A minibinder for a Dyadobacter response regulator

The target was a response regulator transcription factor from an unclassified Dyadobacter, possibly a single domain of it: MFTKREHEVLMLIGKGYNSAVIAEKLFISLETIRKHRANINKKLRQLGAEDVKLNVFAIRYANLNRSTT

The starting design was an 88-residue minibinder: MSEEERRNALAAETLAGARQAGIDRIRRLVREGRASAEELLAFERSLRNLERGVEIMRELVDSPRLERILRAARRLRRRVRRARRRAA

Backbone model:
Amino acid sequence: MFTKREHEVLMLIGKGYNSAVIAEKLFISLETIRKHRANINKKLRQLGAEDVKLNVFAIRYANLNRSTT
Amino acid sequence: MSEEERRNALAAETLAGARQAGIDRIRRLVREGRASAEELLAFERSLRNLERGVEIMRELVDSPRLERILRAARRLRRRVRRARRRAA
Repeated sequence: MFTKREHEVLMLIGKGYNSAVIAEKLFISLETIRKHRANINKKLRQLGAEDVKLNVFAIRYANLNRSTT
Repeated sequence: MSEEERRNALAAETLAGARQAGIDRIRRLVREGRASAEELLAFERSLRNLERGVEIMRELVDSPRLERILRAARRLRRRVRRARRRAA
């Protein structure tokens, strides 16, 4: 469903980093982060979850990843 | 389990939490009996969208929780449709 890069972006959004810091941490441009966020939102629409804010989804995603260990 | 499988399982569990709350809210509003026909139609559409998302994820992940959510959503959508017809 989510690509490896989209997963990494979701994890960092869920940890509270803004896009500029995420771009720095992943060694990519801010424009590339914006593209990944747009693609994540498209997938949320495909899943019938366009009413779920990306940041809210990412917080839950990151918290669940931590608890699956 | 592969990295891709872990990402799919994580996505499925995250989606399940969000969808369960939505089903519970709609069920409560229908039980209260004050929703207009137009509002009930919107609930039907929202439930159909939820079902579509779960149907996509079930092809990627084996999740008993998503299966329960899908059955609950289908049952609730039929109830909402009946309520809408009575309100019309």

The site combined the target's N-terminal residues (M1 to H7), a helical face bearing F57, R60, Y61, L64 and N65, and the stretch from L47 to D51. The binder's first helix ran across all of these, while its second helix brought I56, M57 and L60 up to target L47 and M1. All structures and binding effects described here were predicted by computation, and none is an experimental result. Each round tested a mutation on the baseline, meaning the best design up to that point.

Round 1. R7→M, in the binder's first helix, was predicted to weaken binding. The arginine had donated a hydrogen bond to the backbone of target F2 while lying along T3, K4 and H7. Methionine, which lacks a side-chain donor, held on to H7 alone. Nearby, binder N8 switched its hydrogen bond from the target's M1 backbone to H7, and binder L60 left M1. A looser hold on the target's N-terminus probably outweighed the few contacts gained elsewhere, and R7 stayed.

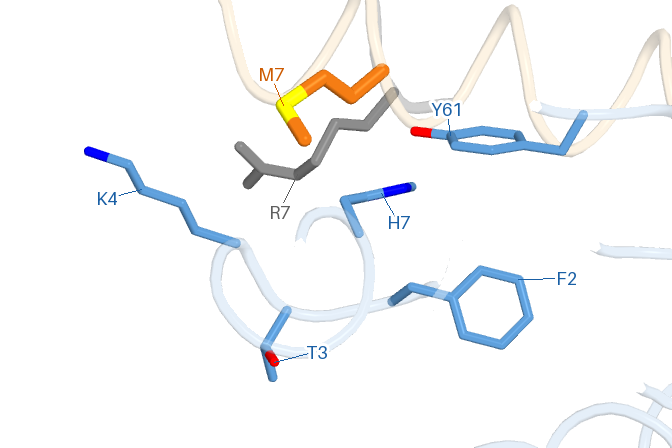
R7→M beside target F2, T3, K4 and H7, with the old side chain in gray, the new one in orange and target residues in blue. Only one of the repeated predictions is pictured each time, with dashes for its possible hydrogen bonds; only those that persist from model to model count as bonds in the text.

Round 2. A18→F, farther along the first helix, was predicted to boost binding. Alanine had only grazed target V52 and R60, whereas the phenylalanine ring settled against V52, V56, F57 and R60. Valines, an aromatic ring and the hydrocarbon stem of an arginine make good surroundings for a large nonpolar group, so the gain plausibly came from covering surface that alanine could not reach. This design became the baseline.

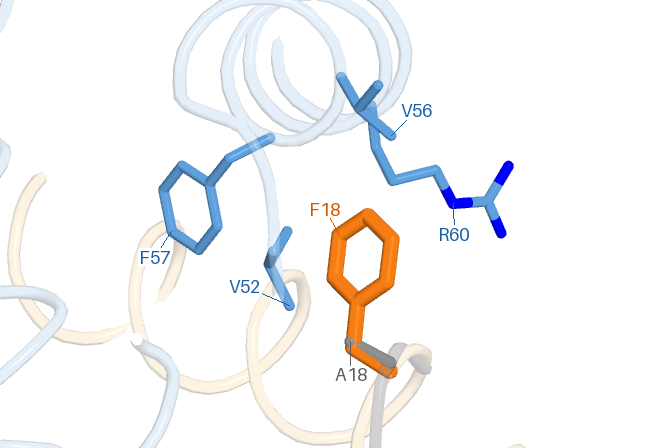
A18→F with target V52, V56, F57 and R60.

Round 3. The predicted effect of A11→T, in the first helix, was neutral. Threonine preserved alanine's contact with target F2 and also reached M1. There was evidently room for a slightly larger side chain, but the added contact brought no clear advantage, and the baseline kept A11.

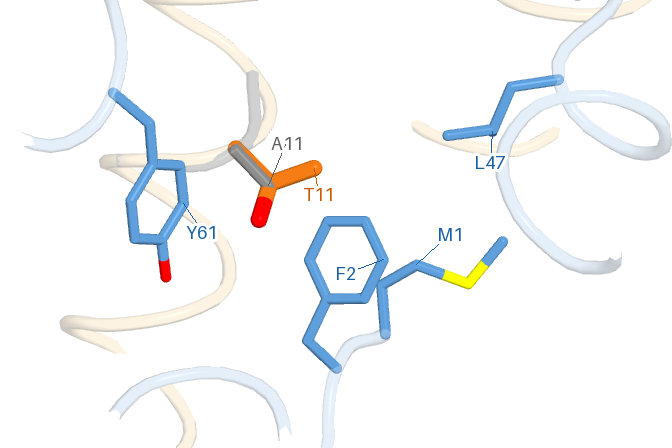
A11→T near target M1, F2, L47 and Y61.

Round 4. F18→V gave a poorer predicted binder. Valine still met target V52 but fell short of V56, F57 and R60. Since both side chains are hydrophobic, the comparison suggested that this first-helix position needed reach as well as nonpolar character. F18 was retained.

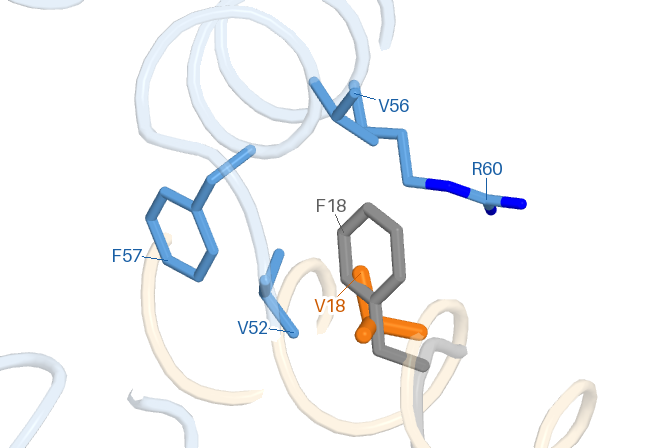
F18→V facing target V52, V56, F57 and R60.

Round 5. T14→I, in the first helix, was predicted to be strongly deleterious. Isoleucine touched the same target residues as threonine, namely F57, R60 and Y61, but the surroundings changed. Binder R19 lost its salt bridge to target D51 and moved its hydrogen bond from the backbone of G48 to that of L47. Binder M57 came away from target M1, while binder L15 gained target L47 and F57. The larger side chain may have shifted how the helix sat on the target. The mutation was discarded.

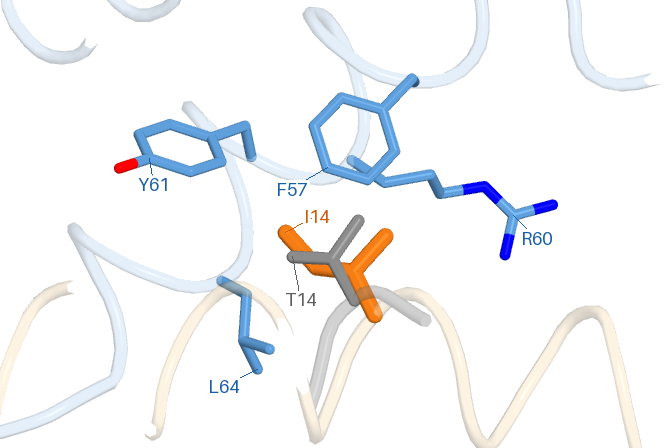
T14→I among target F57, R60, Y61 and L64.

Round 6. L10→S, also in the first helix, was predicted to diminish binding. Leucine had nestled against target Y61, L64 and N65. Serine stayed by Y61 and formed a hydrogen bond to N65, but lost L64. An exposed hydrogen bond competes with water and often earns little, so it probably could not repay the lost hydrophobic contact. L10 remained.

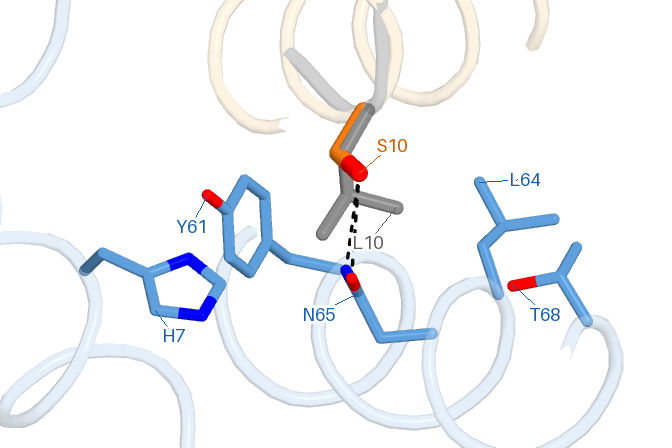
L10→S alongside target Y61, L64 and N65.

Round 7. For F18→M, the predicted effect was negative. Methionine was long enough to reach target V52, F57 and R60, though it missed V56. A flexible, narrow chain likely filled this space less well than a broad, rigid ring, and the baseline kept its phenylalanine.

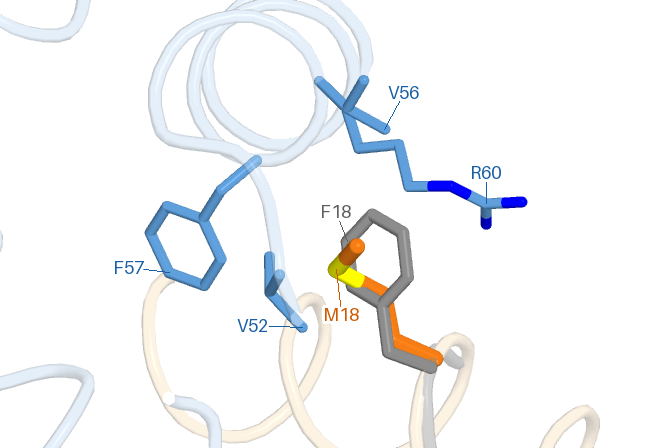
F18→M against target V52, V56, F57 and R60.

Round 8. With L10→F, the design was a poorer predicted binder. The ring kept leucine's partners, target Y61, L64 and N65, and added H7 and T68, so lost contacts could not explain the result. Taken with the serine variant, it suggested that this spot suited a medium-sized aliphatic side chain, and that touching more residues need not mean fitting better. Leucine was kept.

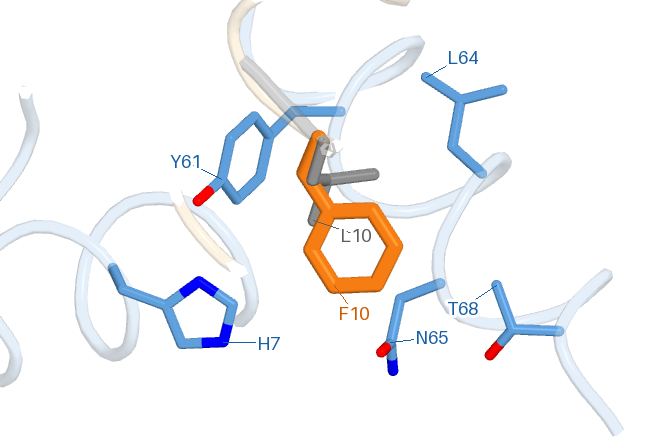
L10→F with target H7, Y61, L64, N65 and T68.

Round 9. R6→Q, near the start of the first helix, was predicted to be neutral. Arginine had merely brushed T69 at the target's C-terminus, and glutamine made no lasting contact. The position appeared peripheral, which would explain why removing its charge mattered little. The baseline did not change.

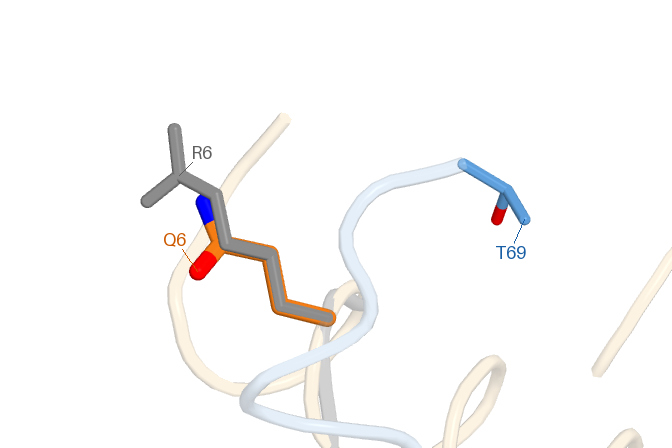
R6→Q and target T69.

Round 10. L60→W, in the binder's second helix, left predicted binding about the same. Both leucine and tryptophan rested against target M1, and the much larger ring found no new partner. A residue at a chain end is often mobile and may offer little enclosure for extra bulk. The mutation was not adopted.

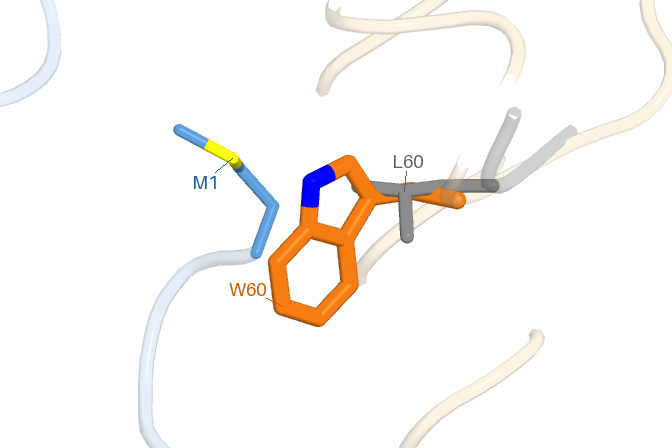
Binder L60→W next to target M1.

Round 11. At the same binder position, the predicted effect of L60→I was neutral. Isoleucine made only a glancing contact with target M1. As neither enlarging the side chain nor loosening its contact had made much difference, this position seemed to contribute little. The binder kept L60.

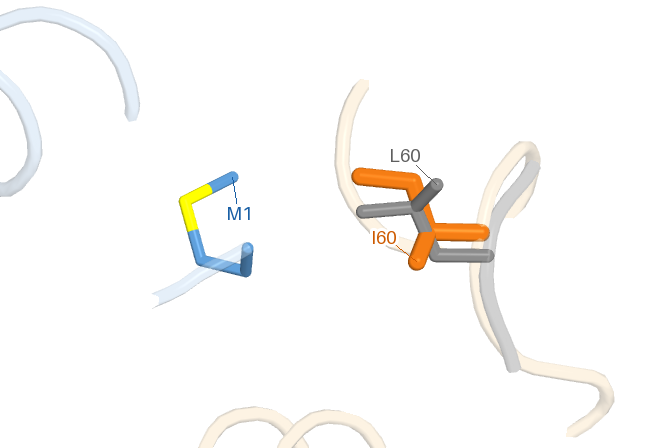
Binder L60→I next to target M1.

Round 12. G53→V, in the second helix, was predicted to weaken binding greatly. Glycine had lain just within reach of target L47, whereas valine pressed against G48. Binder L60 also lost target M1, and binder L15 gained F57. Having no side chain, glycine lets a helix approach another backbone very closely, and a branched replacement may have pushed it away from the target's loop. G53 stayed.

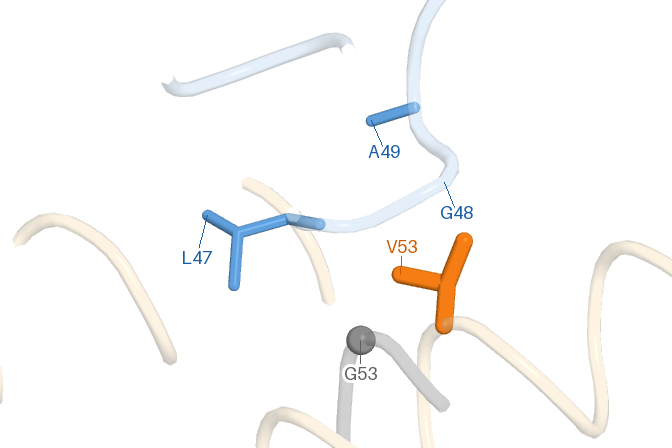
G53→V by target L47, G48 and A49.

Round 13. R7→Y was predicted to be deleterious. Tyrosine lay along target T3, K4 and H7 much as arginine had, but the hydrogen bond to the F2 backbone was gone. Covering that surface was apparently insufficient without some hold on F2, and arginine was retained.

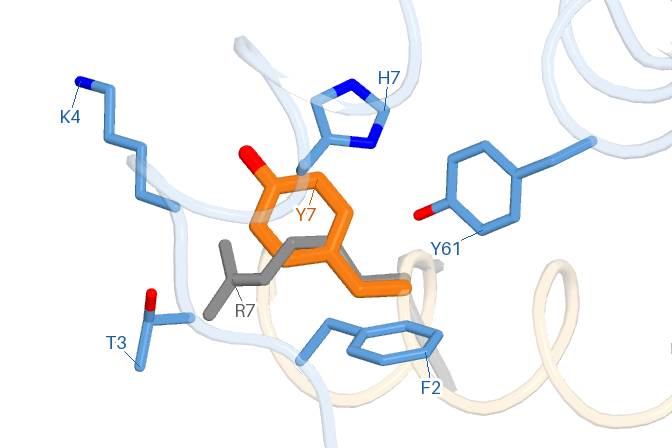
R7→Y with target F2, T3, K4 and H7.

Round 14. R7→I had a neutral predicted effect. Isoleucine also gave up the hydrogen bond, but it made nonpolar contact with target F2 as well as touching H7, and binder E3 came to rest against target K4. The hydrogen bond was therefore replaceable. Arginine and isoleucine both engaged F2, which methionine and tyrosine did not, and this may have been what mattered. With no clear gain, the baseline kept R7.

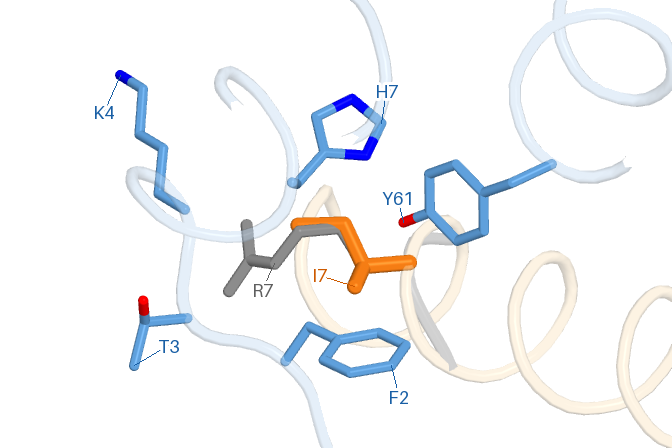
R7→I with target F2, T3, K4 and H7.

Round 15. R7→A produced a far poorer predicted binder. Alanine only skimmed target H7 and Y61, leaving F2, T3 and K4 without a partner at this position. Binder E3 again met target K4, so that contact could not by itself rescue the design. Position 7 seemed to need a substantial side chain, ideally one that reached both F2 and H7, and R7 was kept.

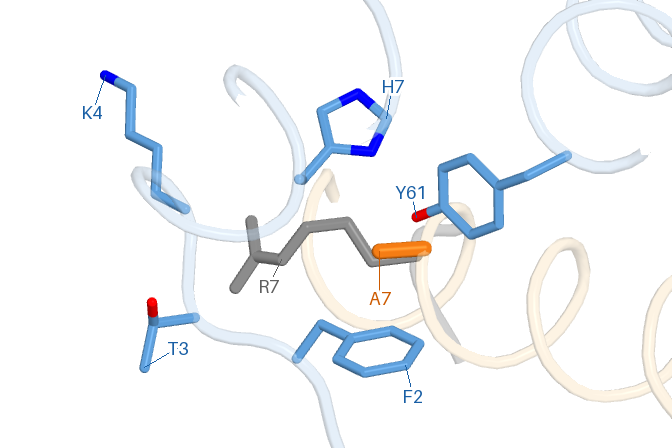
R7→A near target F2, H7 and Y61.

Round 16. R19→Y, in the first helix, was predicted to strengthen binding. Arginine had formed a hydrogen bond to the backbone of target G48 and a salt bridge with D51. Tyrosine gave up both and bonded to the L47 backbone, while binder L15 closed onto target L47 and F57. Trading an exposed charge pair for hydrophobic contact may have helped, although similar contacts had appeared with T14→I and so were no guarantee of improvement. Y19 joined F18 in the new baseline.

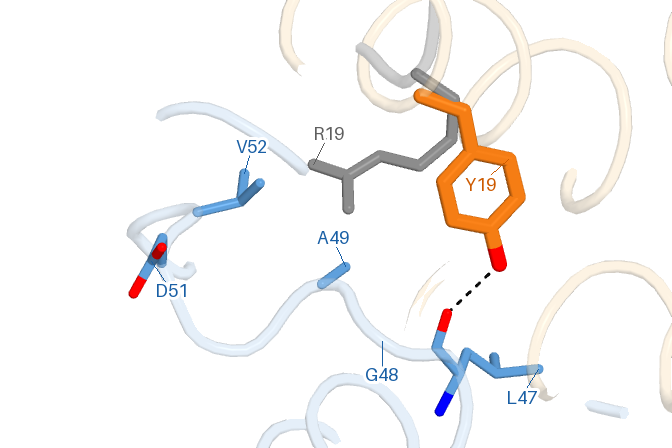
R19→Y at target L47, G48, A49, D51 and V52.

Round 17. For T14→M, the predicted effect was strongly negative. Methionine kept target F57, R60 and Y61 and extended to L64, but binder L15 lost its contact with F57. Both the branched isoleucine and the flexible methionine had now fared badly, which pointed to limited room beneath the first helix. Loss of threonine's hydroxyl could also have contributed, though no hydrogen bond from it to the target was seen. T14 remained.

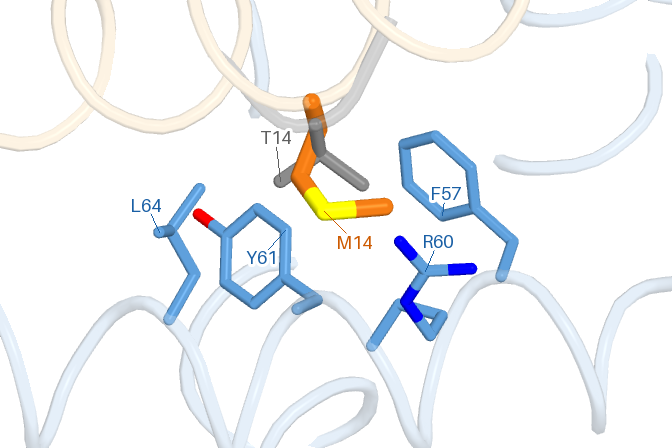
T14→M among target F57, R60, Y61 and L64.

Round 18. N49→K, in the binder's second helix, was predicted to make little difference. Asparagine's hydrogen bond with target E50 became a salt bridge from lysine. Charged groups at a surface are well solvated, so the exchange may have been roughly even. The baseline kept N49.

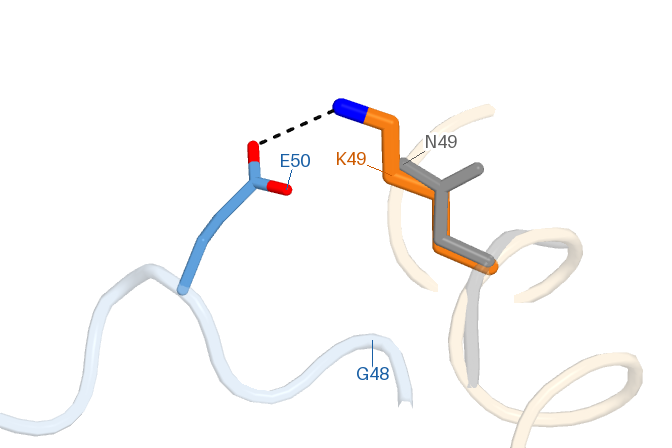
N49→K near target G48 and E50.

The best design overall carried A18→F and R19→Y. It was a far better predicted binder than the starting design, and its interface was modelled with confidence. Its sequence was: MSEEERRNALAAETLAGFYQAGIDRIRRLVREGRASAEELLAFERSLRNLERGVEIMRELVDSPRLERILRAARRLRRRVRRARRRAA

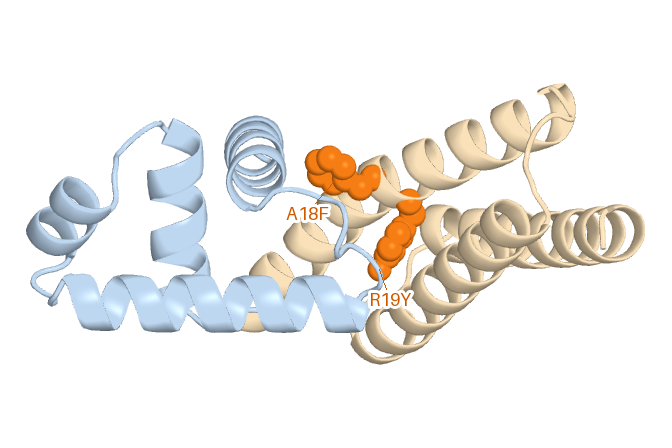
The final complex, with the target in pale blue, the binder in pale orange and the side chains that differ from the start as orange spheres.

For this target, the predictions favored an interface carried mainly by the binder's first helix, with side chains sized to each site. Position 18 did best with an aromatic ring spanning target V52, V56, F57 and R60, and position 19 with tyrosine bonded to the L47 backbone, accompanied by binder L15 against target L47 and F57. Position 10 suited leucine against target Y61, L64 and N65, while position 7 suited arginine or isoleucine engaging target F2 and H7. Small residues were favored where the chains appeared to come close, with threonine at 14 and glycine at 53. Binder positions 6, 11, 49 and 60 tolerated the changes tried. The predictions argued most strongly against added bulk at 14 or 53 and against trimming 7 to alanine. They also disfavored methionine or tyrosine at 7, serine or phenylalanine at 10, and smaller aliphatic or flexible side chains at 18.